# Editing a minibinder against a FimD/PapC C-terminal domain

Our target is a FimD/PapC C-terminal domain-containing protein from Enterobacteriaceae, and the sequence may be just one domain of it. The site is a surface of strands and adjoining loops, mixing aromatic and aliphatic side chains with polar and charged ones.

Target sequence: MAPYAGAIVKVKYNTQTGVPVLISARWKGEPVPFGADVSSEKGNYIAIVGQAGQIFVRLEPGTHILKLKAGNQGECKMKVIVSEEDSAINMKKEALECY

We start from this 94-residue minibinder: NEEEEEDIKILKKLVKKIKKELEKYFPGAEFFINARKKKGTYIFKIFIVDKKTNKVLDELIFKSSSDDENVYKEVVKELKKKYKDKDLKVRALQ

The predicted pose of the binder on its target:
Amino acid sequence: MAPYAGAIVKVKYNTQTGVPVLISARWKGEPVPFGADVSSEKGNYIAIVGQAGQIFVRLEPGTHILKLKAGNQGECKMKVIVSEEDSAINMKKEALECY
Amino acid sequence: NEEEEEDIKILKKLVKKIKKELEKYFPGAEFFINARKKKGTYIFKIFIVDKKTNKVLDELIFKSSSDDENVYKEVVKELKKKYKDKDLKVRALQ
């Protein structure tokens, strides 16, 4: 019997580590569209683009290639560099161009 | 496509409403809410951030297969449950 509509608060997100990064992503001179899919360089689905092209993710130090797919509008890539020093800040803010 | 555009309109409306609810518990904070609907399931990823320090105050993930009217009610119920004591403790300290 499953009329139960469960909202799962705090499901397993504390297994995700890394520096919190807020990315304001632009593509072709405009914010990346709301709802665009964000995947890792391995192809794993990791995030959704919010309003104003904003993406909030946790990333380990290193160079990351993220793939943004905007439905029928196509896709683009975005390079995010996280330094070891970024681990000492609360949140890294980036304004990046998707290409 | 038309179904994807309608889903995005609904998601934007829900995000705006959820932000207003969060302001009750975290006045002056900044809220980053990324949302998706896939095969009838809503997913919201919420980061609550202190504007002055950029410190992440909390992180939440909601998943619900309810329709759009009930999804908001479910989110509000869980937020009230989680942050009930925070609001009372803030007032007691003043």

The binder's first helix rests against target Phe34. Its strands meet target Tyr45, Ile48, Phe56 and Arg58, and a loop reaches target Pro20, Asn90 and Met91.

Every structure and binding outcome here comes from a model, not from a measurement. Each round edits the best design so far, which we call the template. Edited residues always belong to the binder.

## Round 1: Glu59→Asp

The Glu59→Asp variant is predicted to lose affinity. This third-strand residue forms a salt bridge with target Arg58, and the shorter aspartate keeps it. Nearby contacts rearrange without clearly explaining the loss, but charge alone is evidently not enough. The template stays.

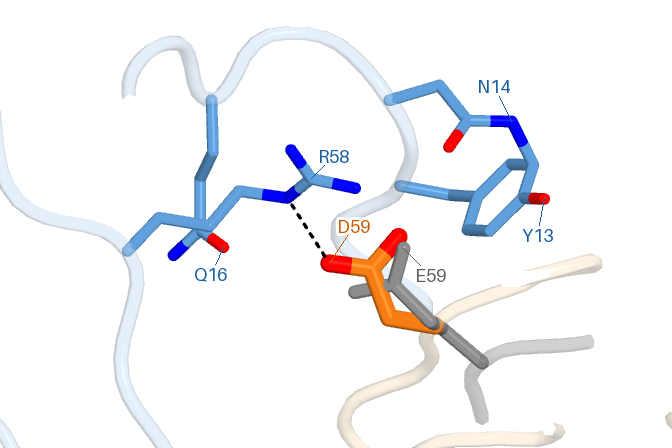
Glu59→Asp near target Arg58 and Gln16, with the old side chain gray, the new one orange and target residues blue. These views use one predicted model apiece and draw its polar contacts as dashes; only those that persist from model to model count as bonds in the text.

## Round 2: Lys55→His

Following Lys55→His, we expect the binder to bind less tightly. The loop lysine lies against target Asn90. Histidine hydrogen-bonds to that residue and touches target Ile89, but binder Thr53 loses its backbone hydrogen bond to Asn90. The ring may gain its contacts at the loop's expense, and we keep lysine.

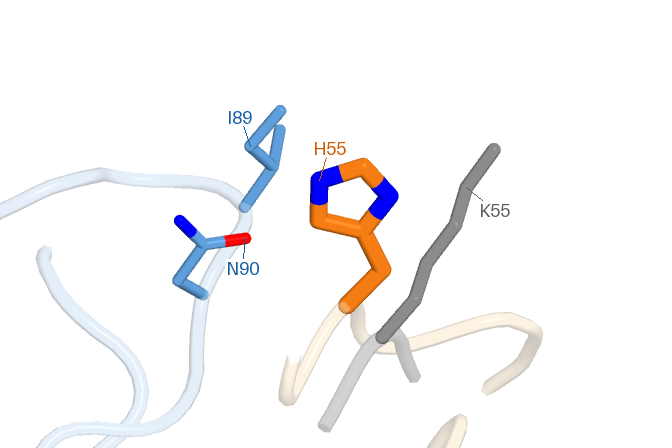
Lys55→His beside target Ile89 and Asn90.

## Round 3: Ala35→Tyr, Arg36→Leu, Lys45→His, Glu59→Ile

With Ala35→Tyr, Arg36→Leu, Lys45→His and Glu59→Ile, the predicted interface is far less stable. The model cannot place this binder reliably, so we have no new contacts to read. All four are strand positions. In the template, Arg36 lies against target Tyr45 and Ile48, and Glu59 pairs with target Arg58, which isoleucine cannot do. We cannot apportion blame, and none is kept.

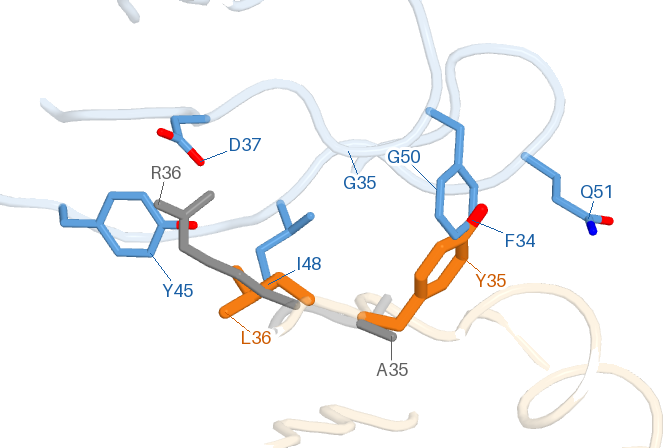
Arg36→Leu and Ala35→Tyr, laid onto the earlier design's pose, near target Tyr45, Ile48 and Gln51.

## Round 4: Val56→Thr

Val56→Thr leaves the binder's predicted hold looser. The loop valine nestles against target Pro20, whereas threonine loses that contact and only grazes target Arg58. The two side chains are similar in shape, so the likely problem is a hydroxyl where the proline ring prefers a methyl. Valine stays.

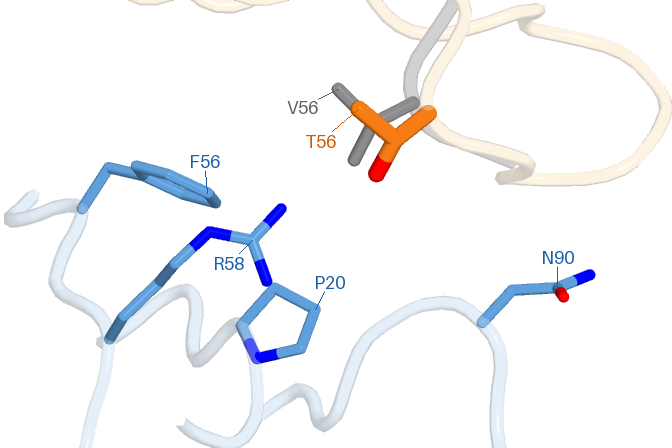
Val56→Thr with target Pro20, Phe56 and Arg58.

## Round 5: Glu4→Arg, Lys12→Glu, Ser66→Ala, Glu74→Asp

On this prediction, Glu4→Arg, Lys12→Glu, Ser66→Ala and Glu74→Asp together make binding stronger. Loop position 4 had no steady partner, and arginine now forms a salt bridge with target Asp37 and a hydrogen bond to the backbone of target Gly35. In the first helix, Glu12 touches target Phe34 as lysine did. Ala66 skims target Gly6, and Asp74 has no lasting contact.

The binder also repositions, and its Asn54 gains hydrogen bonding to the backbone of target Met91. The new charge pair is an appealing explanation, but nothing isolates it. All four edits enter the template.

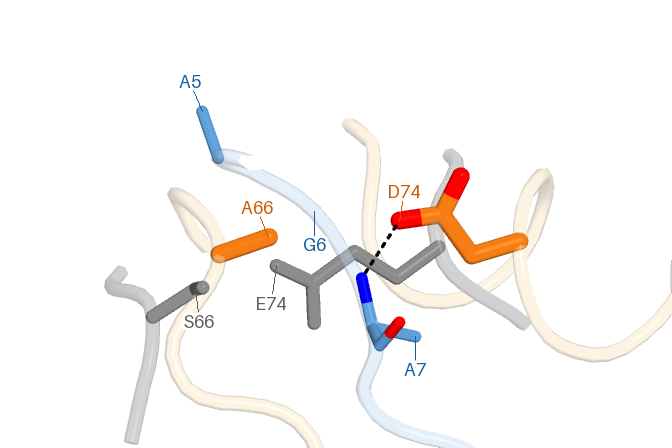
Glu74→Asp and Ser66→Ala near target Ala5, Gly6 and Ala7.

## Round 6: Phe47→Trp

The Phe47→Trp variant gains affinity in the model. From the second strand, phenylalanine contacts target Phe56. Tryptophan keeps that partner and extends to target Pro20, Val57, Arg58 and Met91, suggesting that its larger ring fills unused, mostly nonpolar space.

Binder Asn34 and Lys45 also gain hydrogen bonds to the target backbone, at Ile48 and Phe56 respectively, while binder Arg4 loses its bond to Gly35. We carry Trp47 forward.

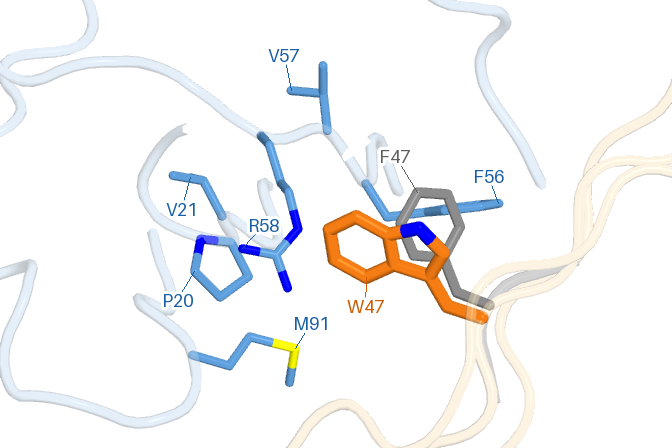
Phe47→Trp among target Pro20, Phe56, Val57, Arg58 and Met91.

## Round 7: Lys16→Glu, Lys19→Glu, Asn54→Ser, Ile61→Asp

Following Lys16→Glu, Lys19→Glu, Asn54→Ser and Ile61→Asp, binding is expected to be less tight. Both helix positions still just brush target Gln51. In the loop, serine trades asparagine's contact with target Met91 for a hydrogen bond to target Lys93. Asp61 leaves the target strand that isoleucine grazed, and binder Lys45 loses its hydrogen bond. Any of these could contribute, and the template stands.

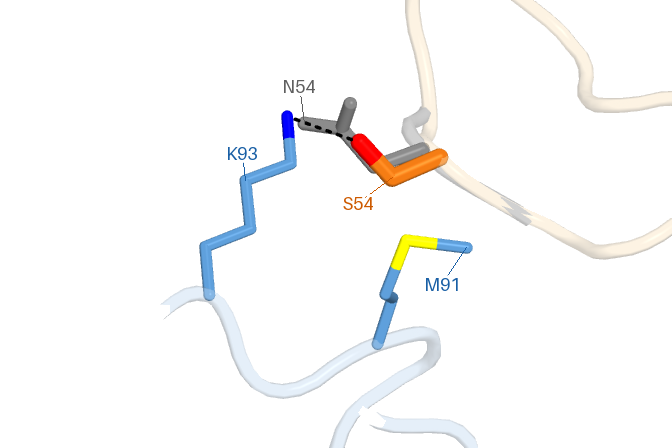
Asn54→Ser beside target Met91 and Lys93.

## Round 8: Lys45→Arg

After Lys45→Arg, the modelled interface is much less stable. The second-strand lysine lies along target Phe56 and hydrogen-bonds to its backbone. Arginine does neither here, merely brushing target Gln16, and binder Val15 slips off target Gln51. The charge is unchanged, so the broader tip may be harder to accommodate. We retain lysine.

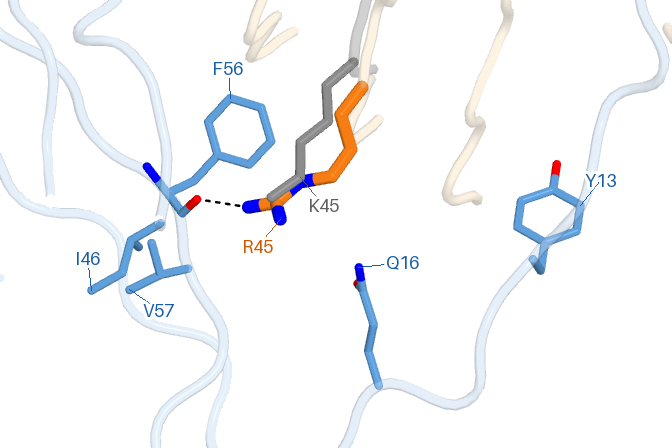
Lys45→Arg near target Gln16, Phe56 and Val57.

## Round 9: Arg36→His, Lys45→Arg, Ile61→Glu, Glu78→Thr

Arg36→His, Lys45→Arg, Ile61→Glu and Glu78→Thr loosen the computed hold. His36 keeps target Ile48 but loses target Tyr45, and neither Glu61 nor Thr78 engages the target steadily. The binder sits differently, and this time Arg45 preserves lysine's interactions with target Phe56. So arginine can reach that backbone, although the combination still falls short and is set aside.

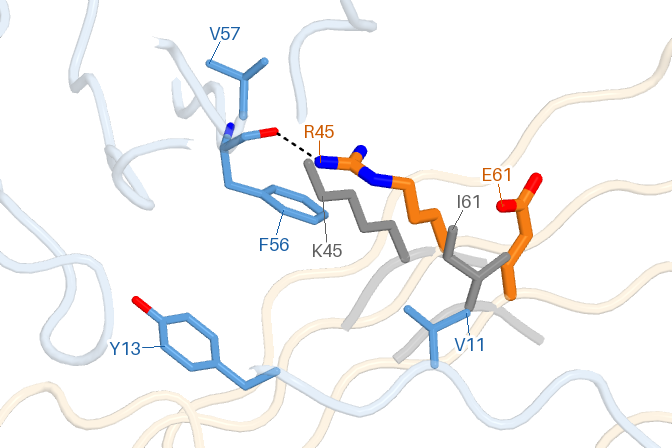
Lys45→Arg and Ile61→Glu with target Val11, Tyr13 and Phe56.

## Round 10: Lys16→Arg, Arg36→His, Ile61→Ser, Lys63→Leu

In the prediction, Lys16→Arg, Arg36→His, Ile61→Ser and Lys63→Leu make binding weaker. Arg16 stays at the fringe of target Gln51. Ser61 and Leu63, previously in glancing contact, form backbone hydrogen bonds with target Val11 and Val9. However, His36 again misses target Tyr45, and binder Val15 leaves target Phe34 and Gln51. The added strand pairing apparently cannot compensate, so we keep the template.

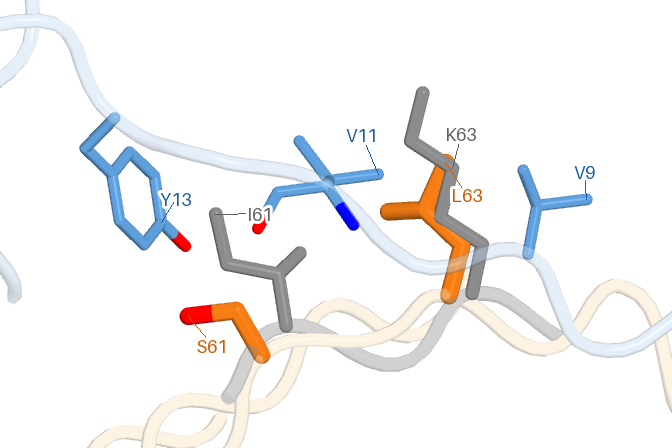
Ile61→Ser and Lys63→Leu alongside target Val9, Val11 and Tyr13.

## Round 11: Asn34→Met, Arg36→His, Phe62→Met, Glu78→Asp

The variant with Asn34→Met, Arg36→His, Phe62→Met and Glu78→Asp loses predicted affinity. In the first strand, Met34 adds contact with target Ala47 but cannot make asparagine's hydrogen bond to the target Ile48 backbone. His36 lacks the Tyr45 contact, and Met62 gives up phenylalanine's contact with target Ile8. Asp78 newly touches target Val11. The losses probably outweigh the gains, and nothing carries forward.

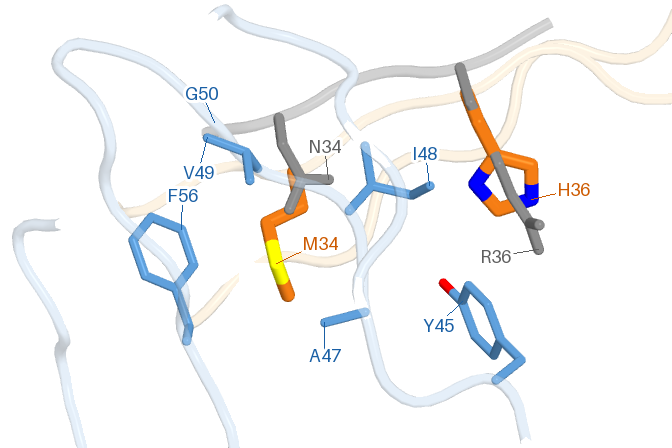
Asn34→Met and Arg36→His near target Tyr45, Ala47, Ile48 and Phe56.

## Round 12: Arg36→Tyr, Lys55→Leu, Glu59→Val, Phe62→Leu

Following Arg36→Tyr, Lys55→Leu, Glu59→Val and Phe62→Leu, the binder is predicted to bind far less tightly. No trustworthy arrangement of the complex emerges. As in round 3, both Arg36 and the salt bridge to target Arg58 are removed, which is suggestive but singles out neither. The template is unchanged.

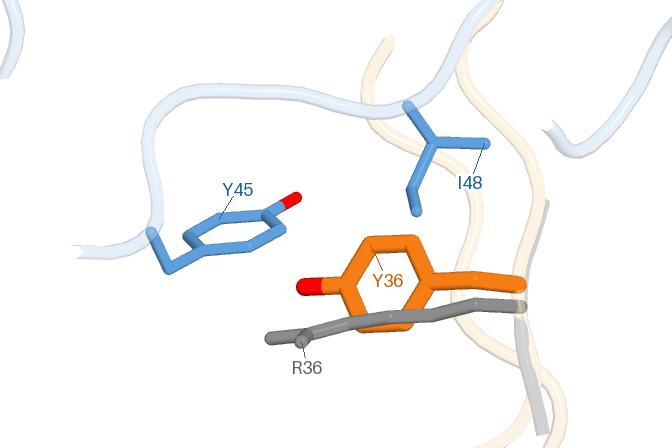
Arg36→Tyr, laid onto the earlier design's pose, beside target Tyr45 and Ile48.

## Round 13: Ile61→Glu

The modelled interface after Ile61→Glu is plausibly less stable. This third-strand isoleucine lightly touches target Val9, Lys10 and Val11. Glutamate still skims Lys10 and Val11 but forms no salt bridge, and binder Lys45 loses its bond to the target Phe56 backbone. Isoleucine favors strands and may help support the local structure, so it stays.

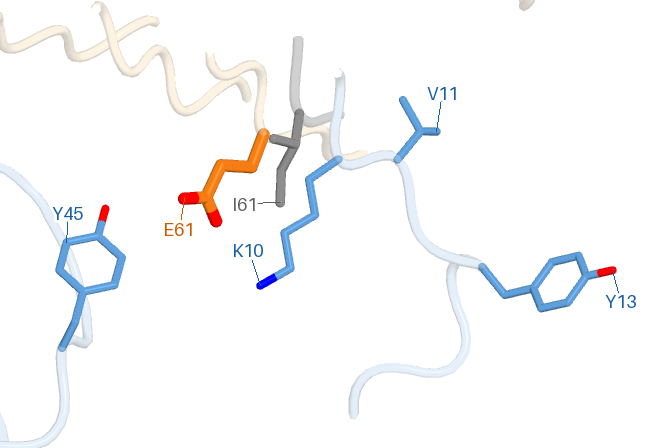
Ile61→Glu near target Lys10, Val11 and Tyr13.

## Round 14: Lys63→Glu

Lys63→Glu leaves the predicted hold about as it was. Lysine only grazes the target strand around Ile8. Glutamate forms a salt bridge with target Lys12 and a backbone hydrogen bond with target Lys10. Perhaps these bonds merely replace those made with water. With no clear gain, we keep the template.

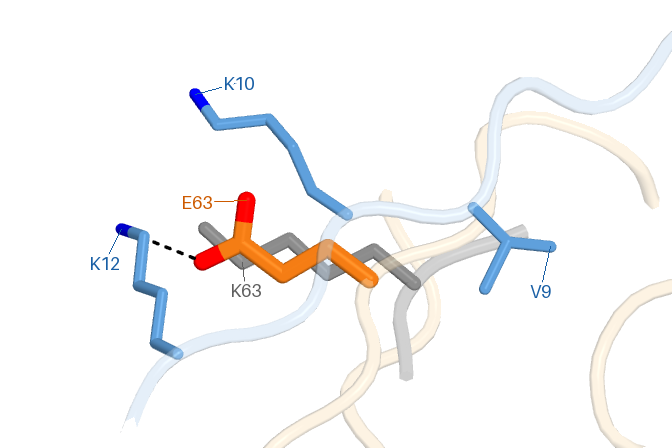
Lys63→Glu with target Val9, Lys10 and Lys12.

## Round 15: Ser64→Tyr

On this prediction, Ser64→Tyr would make binding weaker. The third-strand serine brushes target Ile8, while tyrosine finds no steady partner. Binder Glu59 also loses some contact with target Arg58. These changes do not fully explain the decline, and serine stays.

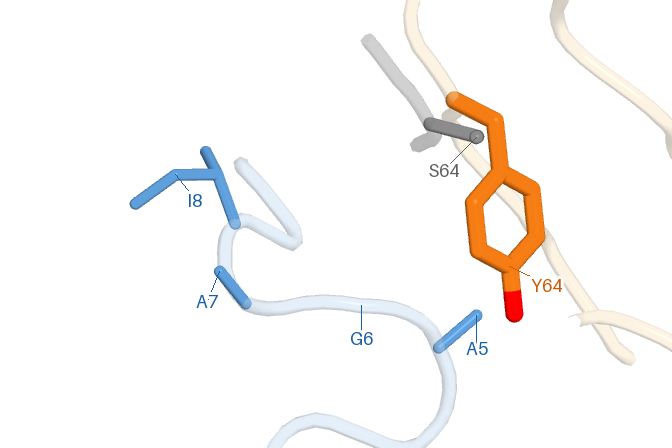
Ser64→Tyr near target Gly6, Ala7 and Ile8.

## Round 16: Ser65→Lys

The Ser65→Lys variant roughly keeps its computed affinity. The loop serine has only glancing contact with target Tyr4, Gly6 and Ala7, and lysine makes no lasting contact. This position seems to contribute little, and the edit is not adopted.

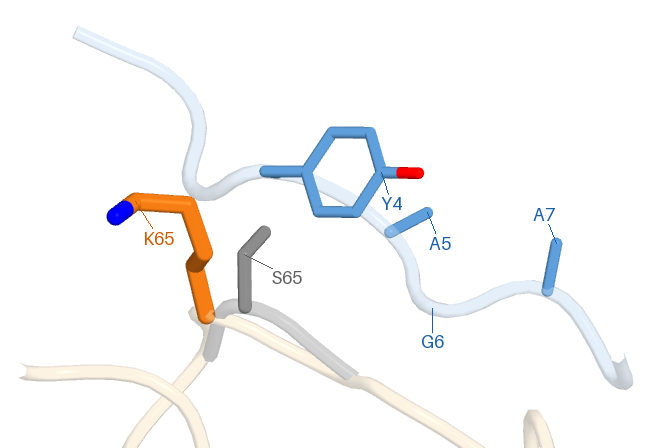
Ser65→Lys near target Tyr4, Gly6 and Ala7.

## Round 17: Arg36→Phe

Following Arg36→Phe, we expect a less tightly bound complex. Like histidine, phenylalanine keeps target Ile48 and loses target Tyr45. Binder Val15 also comes away from target Phe34 and Gln51. Now the position is tested alone, and we can infer that arginine's long, flexible chain spans Tyr45 and Ile48 better than these rings. Arginine stays.

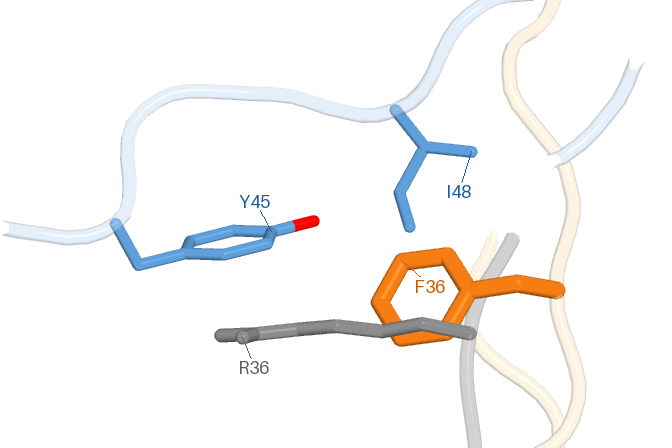
Arg36→Phe beside target Tyr45 and Ile48.

## Round 18: Lys55→Met

After Lys55→Met, the predicted interface is far less stable. In this template lysine only skims target Asn90, and so does methionine, so local contacts do not explain the result. Elsewhere, binder Val15, Lys45 and Glu59 all lose interactions. Histidine and leucine also lack lysine's full positive charge, which may matter here. We keep lysine.

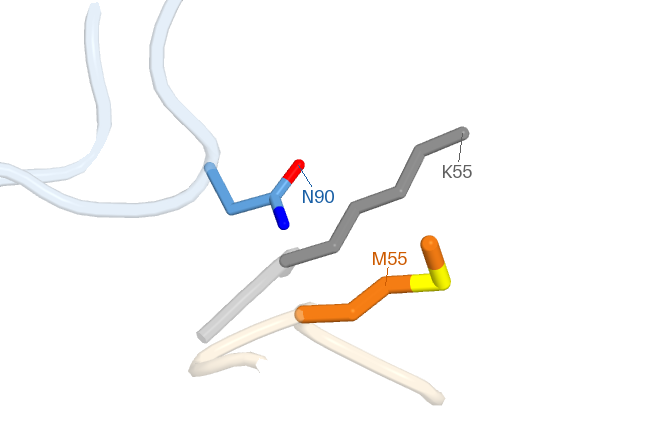
Lys55→Met beside target Asn90.

## Round 19: Ile8→Glu, Ile61→Thr, Phe62→Tyr, Val71→Ala

Ile8→Glu, Ile61→Thr, Phe62→Tyr and Val71→Ala leave the modelled hold looser. Glu8 still touches target Phe34, but the binder moves, and its Glu12 and Val15 lose that ring. Tyr62 loses target Ile8, while Thr61 and Ala71 have no steady partners. Reduced nonpolar contact is a plausible cause, though we cannot assign it to one edit. The template stands.

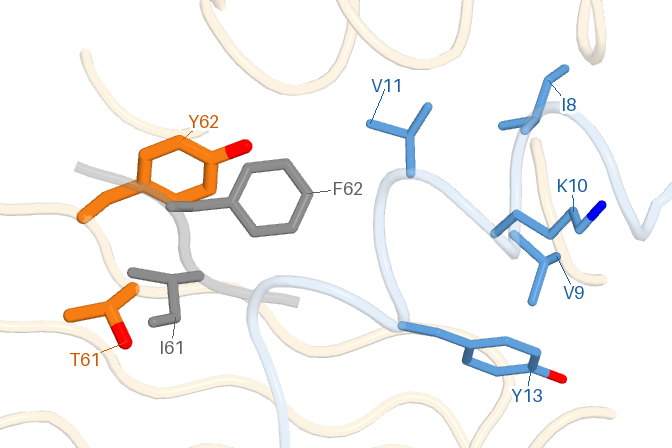
Ile61→Thr and Phe62→Tyr alongside target Ile8, Val9, Lys10 and Val11.

## What this target wants from a binder

The best design is the round 6 template, carrying Glu4→Arg, Lys12→Glu, Phe47→Trp, Ser66→Ala and Glu74→Asp. Its interface is modelled with confidence, and its predicted binding is far better than that of the starting design.

Final sequence: NEEREEDIKILEKLVKKIKKELEKYFPGAEFFINARKKKGTYIFKIWIVDKKTNKVLDELIFKSSADDENVYKDVVKELKKKYKDKDLKVRALQ

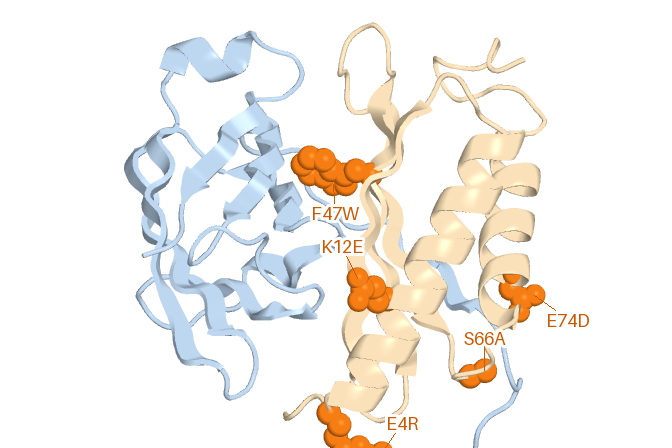
The whole final complex, with the target pale blue, the binder pale orange and side chains that differ from the start as orange spheres.

The predictions favor a large aromatic at binder position 47, where tryptophan spans target Pro20, Phe56 and Met91. Binder Phe32, Val49 and Val56 extend this nonpolar patch. Binder Ile8, Leu11, Glu12 and Val15 cover target Phe34, and binder Phe62 meets target Ile8.

Around these, the predictions favor polar side chains with the right reach. Binder Arg36 spans target Tyr45 and Ile48, Asn34 and Lys45 bond to the target backbone, and Glu59 pairs with target Arg58. Binder Lys55 and Ile61 are worth keeping despite their light contacts, whereas positions 63 and 65 each tolerate the change tried.

The predictions argue against rings at binder position 36, polar replacements at 56 and 61, uncharged ones at 55, and bulk at 64. Even Glu59→Asp and Lys45→Arg carry a predicted cost, so matching the charge is no substitute for matching the shape.